The target is a four helix bundle protein from Candidatus Jorgensenbacteria.

Target sequence, possibly a single domain of the protein: MQNTIFKLSKYKQILNVASELLRAKEWSNNQEMFQASLERALGLVDLLLTDPKWQDNYYFLLVLREEISKVYVKKQSIADMLKVL

Starting nanobody binder, numbered sequentially rather than by an antibody scheme: QVQLQESGGGLVQAGSSLRLACAATGSTSGIFLMGWYRQAPGKQRGMVAIISTFGTTLYADSVKGRFTISRDNAKNTVYLQMNSLKPEDTATYYCHANKLISRPDELPLLDYWGQGTQVTVSS

Co-folded model of the target and the binder:
């Protein structure tokens, strides 16, 4: 699982995270599916934190993980976060 | 193109306070993180404090409780309030911003750095 994503460029890796966030937004009227999509996004960010390609930008990943966590507990809008991505 | 302009450095006595400011100008759309790094002679540059466009902060352990980062989104400016300064805080302080890009390439982020401002804390 994690080995396949490490073959992708950093850009494509972020696109995978963004895809799960977009899926979460599509499920904003279904809490189970919303949370499941965000949990997959968090899992992807955790994998990327172990990819050497991110050594010079790992603070970006740490903060991104925190932002997604805030959406998960409904302290921040998914729509607002997606505008940055 | 993002330009970062730092201000507020100087020479102070231990226990004093300073406030650094960094204004971002140019193509500022897409800036996600802004913050401060510092480098003392003979040491590697290290993170001090960073803040996202949504207000999420991260601090180095050595500055927690003494330094506060804040952001004025209307002015595209970040501030570092440095209280209870110690000689160990002596360094060149660099403003940093990263900007997300929407086009495919090897790096999804562009990093921008200020010129640095000197903070010297004497005992």
């Amino acid at each position: 699982m994690q080995n396949t994503i490490f073959k992708l460029s950093k850009y494509k890796q972020i696109l995978n995270v963004a895809s799960e966030l977009l899926r979460a937004k599509e499920w904003s009227n279904n809490q189970e599916m919303f949370q499941a999509s965000l949990e997959r996004a968090l899992g992807l960010v955790d994998l990327l934190l172990t990819d050497p390609k991110w050594q010079d930008n790992y603070y970006f990943l740490l903060v991104l993980r925190e932002e997604i966590s805030k959406v998960y507990v409904k302290k921040q809008s998914i729509a607002d976060m997606l505008k940055v991505l | 193109q993002v330009q970062l302009q730092e201000s507020g450095g100087g020479l102070v006595q231990a226990g004093s306070s300073l406030r650094l400011a960094c204004a971002a100008t140019g193509s500022t759309s897409g800036i996600f993180l802004m913050g401060w790094y510092r480098q003392a002679p003979g040491k590697q540059r290290g993170m001090v404090a960073i803040i996202s466009t949504f207000g999420t902060t991260l601090y180095a352990d050595s500055v927690k409780g003494r330094f506060t980062i804040s952001r004025d989104n209307a002015k595209n400016t970040v501030y570092l309030q440095m209280n209870s300064l110690k000689p160990e805080d002596t360094a060149t302080y660099y403003c940093h911003a990263n900007k997300l890009i929407s086009r495919p390439d090897e790096l999804p982020l562009l990093d921008y750095w200020g010129q640095g401002t000197q903070v010297t804390v004497s005992s």

All structures and changes in binding described here are computed predictions, not measurements.

## Mutant 1

The binder edits Phe32Tyr, Leu33Tyr, Ile50Gly and Ser102Asn greatly reduce predicted binding, and the mutant cannot be placed reliably on the target. In the starting design, binder Phe32 and Leu33 in CDR1 rest on target Phe60 and Val63, and binder Ile50 in CDR2 meets target Tyr59. Tyrosine hydroxyls may be hard to bury in this nonpolar patch, while glycine removes a contacting side chain.

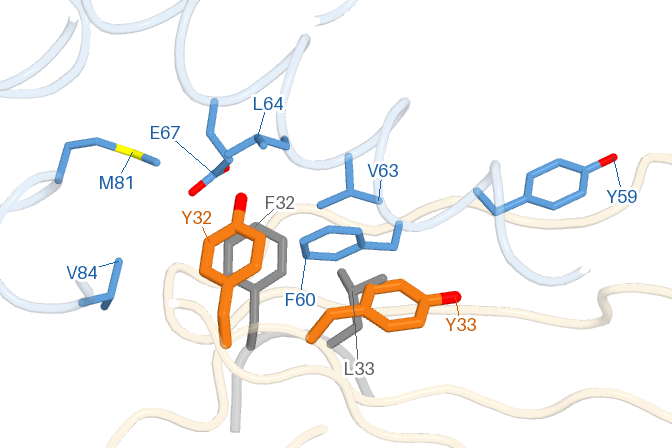
Phe32Tyr and Leu33Tyr near target Phe60, Val63 and Val84, with old side chains gray, new ones orange and target residues blue. Here and below, any dashes link polar atoms that lie close in one sampled model; the text goes by what most predictions agree on, which may be fewer bonds.

## Mutant 2

With Phe32Leu, Leu33Lys, Asn98Lys and Leu107Glu, predicted binding is sharply reduced and no dependable binding mode emerges. Binder positions 33 and 98 both lie by target Phe60, so the lysines plausibly bring charge to a hydrophobic surface. The starting design is kept.

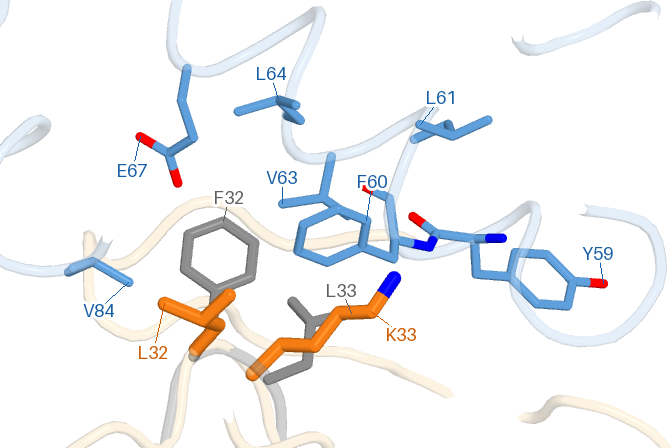
Phe32Leu and Leu33Lys, overlaid on the earlier design's pose, near target Phe60, Val63 and Val84.

## Mutant 3

Phe54Tyr, Leu100Val, Ser102Asp and Asp111Tyr are predicted to destabilize the complex strongly, leaving its geometry uncertain. Binder Phe54 originally lies among target Glu67, Gln76, Asp80, Met81 and Val84, where there may be little room for a hydroxyl. Valine also shortens the binder side chain that reaches target Phe60, Val84 and Leu85, and binder Asp111 had hydrogen-bonded to target Asn57.

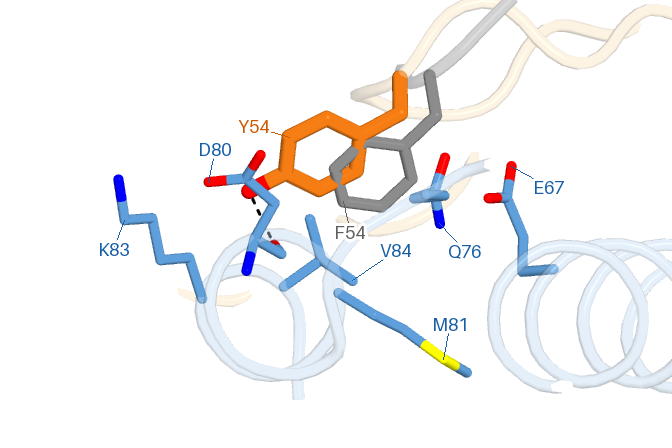
Phe54Tyr among target Glu67, Gln76, Asp80, Met81 and Val84.

## Mutant 4

Pro104Ala, Asp105Gly, Leu107Ile and Pro108Leu, all in CDR3, reduce predicted binding. Binder Ala104 loses the proline's contact with target Tyr11, although Leu108 still touches that ring. Binder residue 107 moves from target Lys10 to Leu15. Removing both prolines may loosen the loop without enough new contact in return.

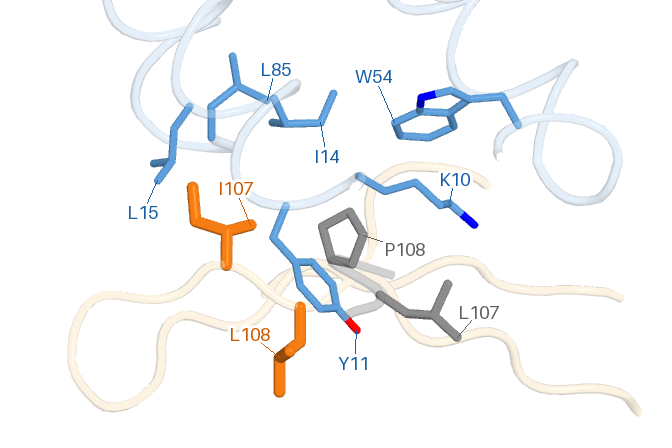
Pro108Leu and Leu107Ile near target Lys10, Tyr11 and Leu15.

## Mutant 5

Predicted binding falls steeply with Phe32Ile, Ile50Gly, Ser52Phe and Pro108Ile, and the model finds no trustworthy pose. Binder Ser52 had hydrogen-bonded to target Glu67, which a phenyl ring cannot do. The smaller residues at binder positions 32 and 50 probably also cover less of target Phe60 and Tyr59.

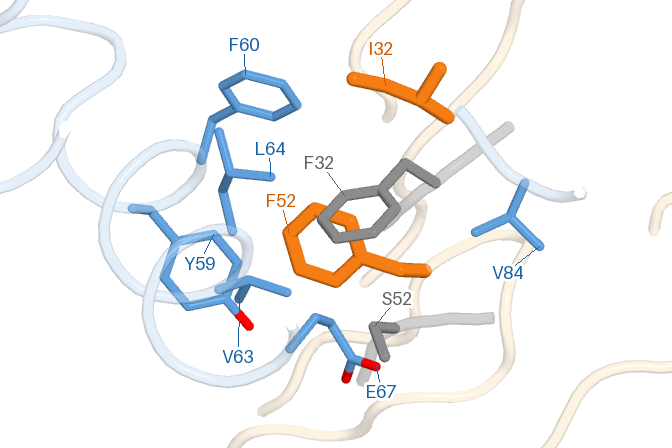
Phe32Ile and Ser52Phe near target Phe60, Val63 and Glu67.

## Mutant 6

The combination of Ile50Phe, Thr56Asp, Leu58Val and Asp111Leu greatly reduces predicted binding, with no reliable placement. Binder Thr56 had touched target Val63 and Glu66 and hydrogen-bonded to Glu67 and Lys70. Aspartate might pair with the lysine but is likely to repel the glutamates. Leucine at binder position 111 cannot keep the side-chain hydrogen bonding that aspartate offers target Asn57.

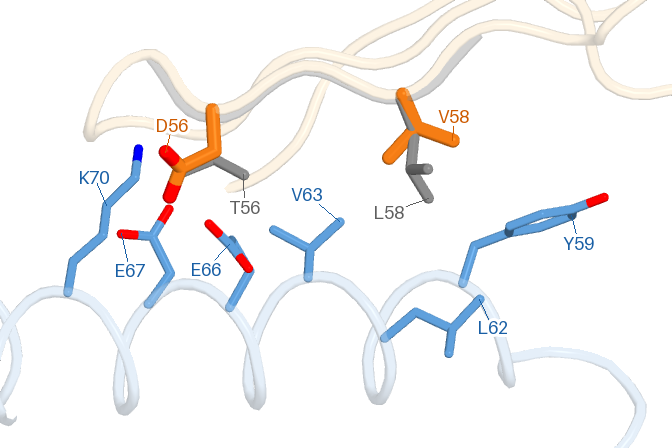
Thr56Asp and Leu58Val, overlaid on the earlier design's pose, near target Leu62, Glu66, Glu67 and Lys70.

## Mutant 7

For Leu33Gly, Thr56Phe, Leu58Trp and Arg103Ala, the prediction is a much less stable complex of uncertain structure. Glycine removes the binder side chain that covered target Phe60 and Val63, and phenylalanine removes the hydroxyl facing target Glu67 and Lys70. The new rings may also crowd this part of CDR2.

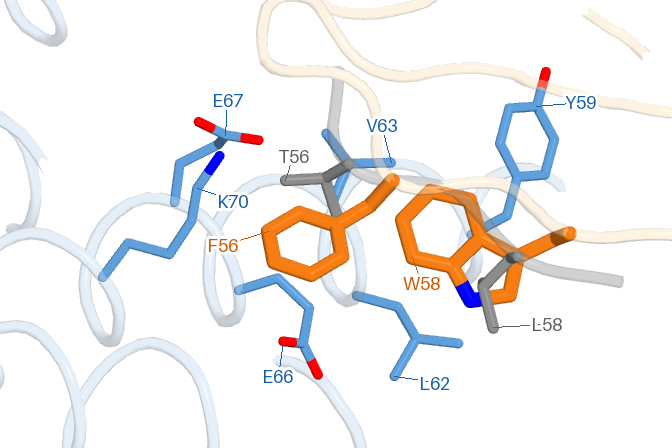
Thr56Phe and Leu58Trp near target Tyr59, Leu62, Glu67 and Lys70.

## Mutant 8

Gly55Trp, Pro104Leu and Asp111Ser are predicted to destabilize the complex. Binder Trp55 finds no lasting partner, Leu104 only grazes target Tyr11, and Ser111 loses the hydrogen bond to target Asn57. The unedited binder Pro108 also leaves target Lys10 and Tyr11, suggesting that CDR3 shifts. The starting design remains the best design so far.

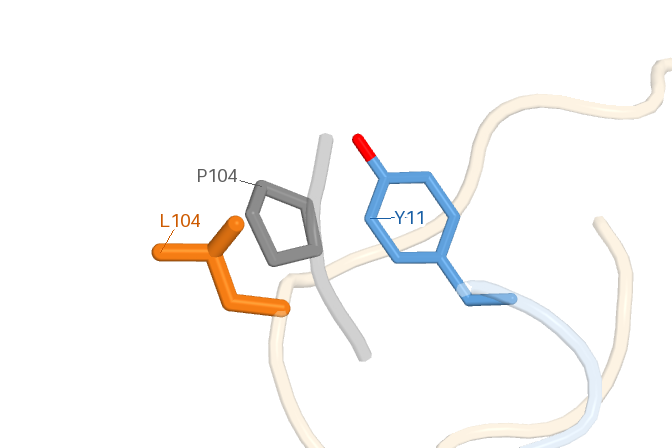
Pro104Leu beside target Tyr11.

## Mutant 9

Leu33Phe, Phe54Asp and Leu100Lys reduce predicted binding severely, and the pose becomes unreliable. Aspartate puts negative charge where the binder's ring lay against target Glu67 and Asp80. Lysine replaces a leucine that met the nonpolar target Phe60, Val84 and Leu85. Either mismatch could contribute.

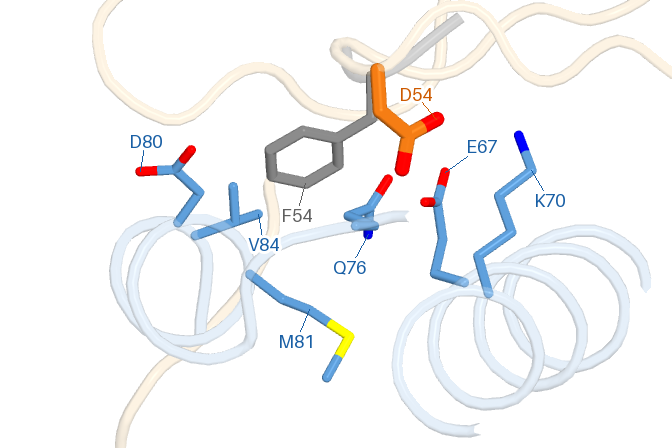
Phe54Asp, overlaid on the earlier design's pose, near target Glu67, Asp80, Met81 and Val84.

## Mutant 10

Ser102Arg, Asp105Gly and Pro108Leu greatly improve predicted binding. Binder Arg102 makes only light contact with target Leu15, Ala18 and Leu85, but the loop around it engages differently. Binder Gly105 hydrogen-bonds through its backbone to target Lys12, and binder Leu107 forms a main-chain hydrogen bond with the backbone of target Tyr11. Binder Glu106 and Leu108 lie against Tyr11 as Pro104 leaves it, and binder Asn98 settles against target Phe60.

Glycine's flexibility and the removal of a proline may permit this arrangement. Both edits were also in mutant 4, however, so their value seems to depend on the rest of the loop. All three edits are carried forward in what is now the best design so far.

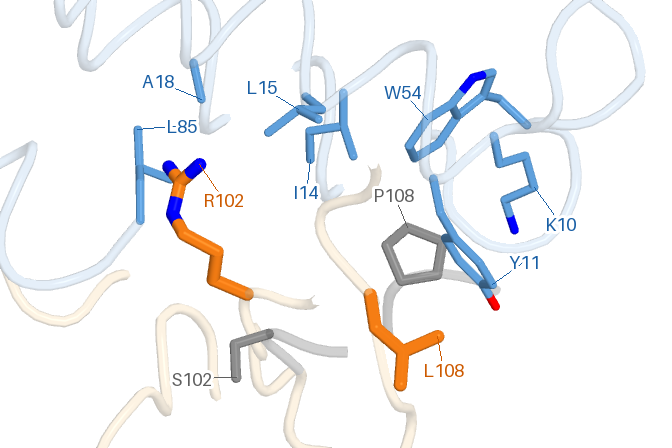
Pro108Leu and Ser102Arg near target Tyr11, Leu15, Ala18 and Leu85.

## Mutant 11

Adding Leu58Tyr, Leu100Tyr and Glu106Gly to mutant 10 strongly reduces predicted binding. Binder Tyr58 gains a hydrogen bond to the backbone of target Leu62, but Tyr100 exchanges target Phe60 for Val84, and Gly106 only brushes target Tyr11. The bond from binder Gly105 to target Lys12 disappears too, so a poorer CDR3 fit may outweigh the gain.

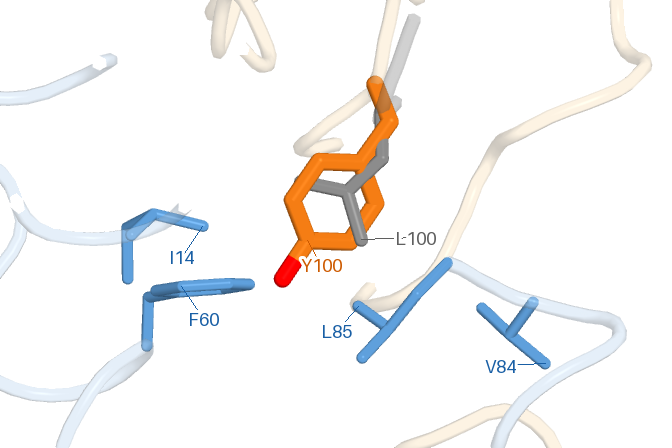
Leu100Tyr near target Phe60, Val84 and Leu85.

## Mutant 12

Ile31Gly, Phe32Met and Phe54Leu are predicted to destabilize the complex substantially. Binder Leu54 keeps most of the ring's partners except target Gln76, whereas Met32 holds none of the former contacts with target Phe60, Val63, Glu67 and Val84. Binder Leu33, Asn98 and Leu100 also lose target Phe60, suggesting that the aromatic side chain at position 32 helps organize this cluster.

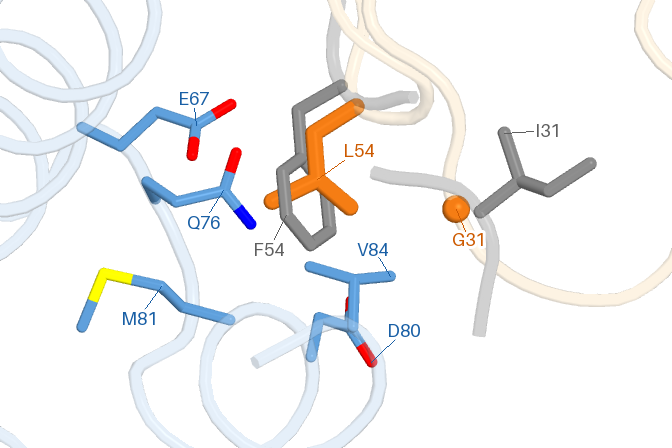
Phe54Leu and Ile31Gly near target Gln76, Met81 and Val84.

## Mutant 13

Predicted binding is much reduced by Leu33Phe, Asn98Ile and Leu108Tyr. Binder Phe33 adds target Tyr59 to its contacts with Phe60 and Val63, but Ile98 loses target Phe60 and Tyr108 loses target Tyr11. Binder Gly105 no longer bonds to target Lys12. The extra CDR1 contact apparently does not offset these CDR3 losses.

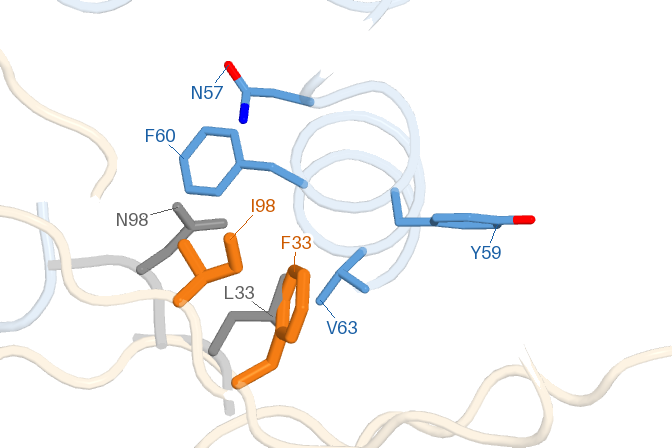
Leu33Phe and Asn98Ile near target Tyr59, Phe60 and Val63.

## Mutant 14

Ile50Asp, Asn98Met and Arg102Tyr cause a large reduction in predicted binding and leave the binder's position unresolved. Binder Ile50 had rested against target Tyr59 and Val63, where burying a carboxylate is likely to be costly. The other edits cannot be judged separately, and mutant 10 is retained.

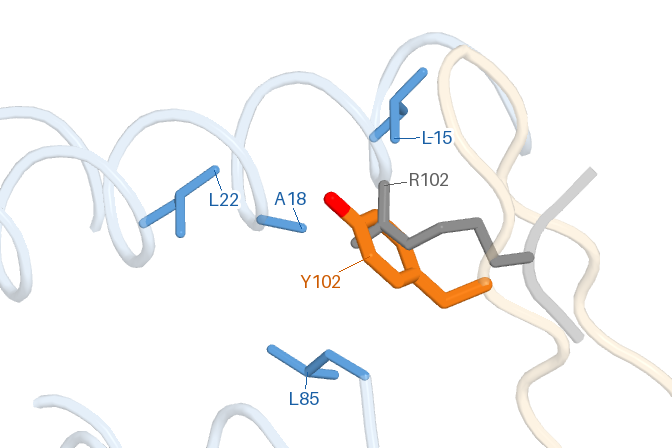
Arg102Tyr, overlaid on the earlier design's pose, near target Leu15, Ala18 and Leu85.

## Mutant 15

With Thr53Val, Leu58Arg, Arg102Lys and Leu107Ile, predicted binding is improved. Binder Arg58 gives up target Tyr59 but lies along Leu62 and Val63 and forms a salt bridge with Glu66. Binder Lys102 rests against target Leu85 and hydrogen-bonds to the backbone of Leu82, Lys83 and Leu85. These residues close the target's last helix, whose free carbonyls suit an ammonium group.

Binder Ile107 preserves leucine's backbone bond to target Tyr11 and its contacts with Ile14, Leu15 and Leu85, while binder Val53, like threonine, only skims target Val84. The new polar interactions are the likeliest explanation, though no edit is tested alone. All four are carried forward, and this becomes the best design so far.

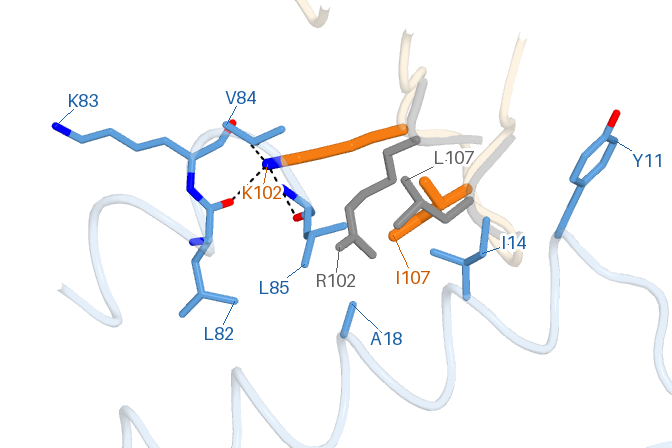
Leu107Ile and Arg102Lys near target Tyr11, Ile14, Leu82, Lys83 and Leu85.

## Mutant 16

Arg58Phe, Lys102Tyr, Gly105Arg and Glu106Trp greatly reduce predicted binding relative to mutant 15. Binder Phe58 still touches target Glu66 but cannot form the salt bridge, and binder Tyr102 trades the backbone hydrogen bonds for contact with target Leu15 and Leu22. Binder Arg105 and Trp106 merely graze target Leu15, and the loop's backbone bonds to target Tyr11 and Lys12 vanish. Added bulk seems a poor substitute for these polar interactions.

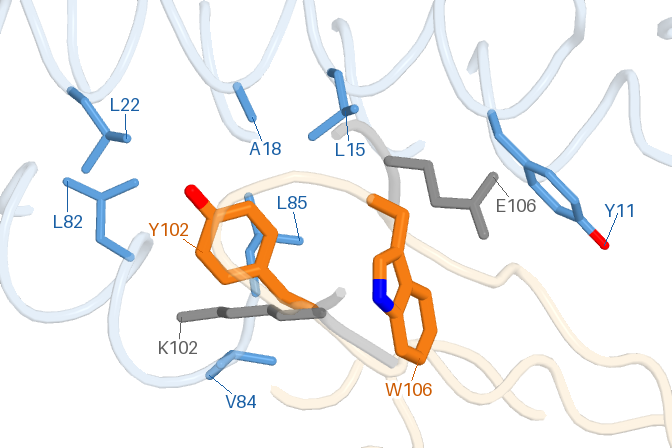
Lys102Tyr and Glu106Trp near target Tyr11, Leu15, Leu22 and Leu85.

## Mutant 17

Ile50Thr, Ser52Arg and Phe54Leu are predicted to destabilize the complex greatly, and no credible pose results. Arginine could in principle pair with target Glu67, but it may not fit where binder Ser52 made its hydrogen bond. The other edits shrink the binder side chains facing target Tyr59 and Met81.

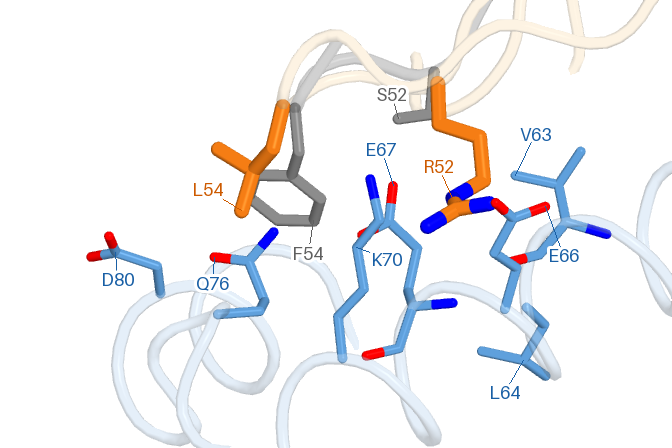
Phe54Leu and Ser52Arg, overlaid on the earlier design's pose, near target Glu67, Gln76 and Asp80.

## Final design

Mutant 15 is the best design overall, with a confidently modelled interface and greatly improved predicted binding relative to the start. It carries Thr53Val, Leu58Arg, Ser102Lys, Asp105Gly, Leu107Ile and Pro108Leu.

Final binder sequence: QVQLQESGGGLVQAGSSLRLACAATGSTSGIFLMGWYRQAPGKQRGMVAIISVFGTTRYADSVKGRFTISRDNAKNTVYLQMNSLKPEDTATYYCHANKLIKRPGEILLLDYWGQGTQVTVSS

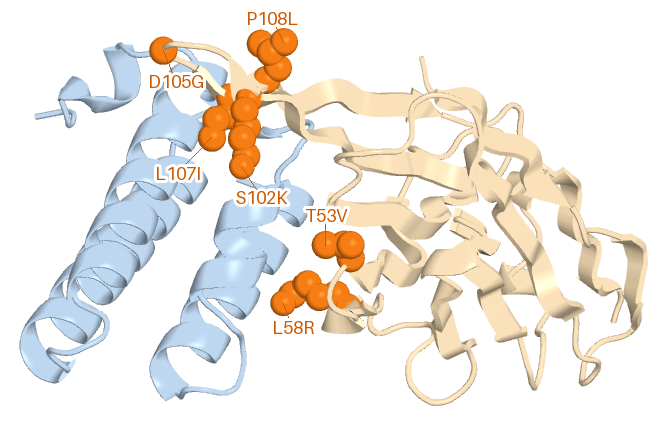
The final complex, with the target pale blue, the binder pale orange and side chains that differ from the start as orange spheres.

Because edits always come in groups, preferences at single positions are inferences. The predictions favor a hydrophobic core over target Tyr59, Phe60, Val63, Met81, Val84 and Leu85, supplied by binder Phe32, Leu33, Ile50, Phe54 and Leu100. Every mutant that alters one of these has much lower predicted binding, so charges, hydroxyls and size changes are best avoided there.

At the rim, the predictions favor small hydroxyl side chains at binder positions 52 and 56 for target Glu67 and Lys70, and aspartate at 111 for target Asn57. They also favor long basic residues, with binder Arg58 reaching target Glu66 and binder Lys102 capping the target's last helix.

In CDR3, the favored arrangement has binder Gly105 and an aliphatic residue at 107 making backbone bonds to target Lys12 and Tyr11, with binder Glu106 and Leu108 against Tyr11 and binder Asn98 against target Phe60. The predictions argue against large aromatic replacements that come at the expense of these hydrogen bonds or the salt bridge.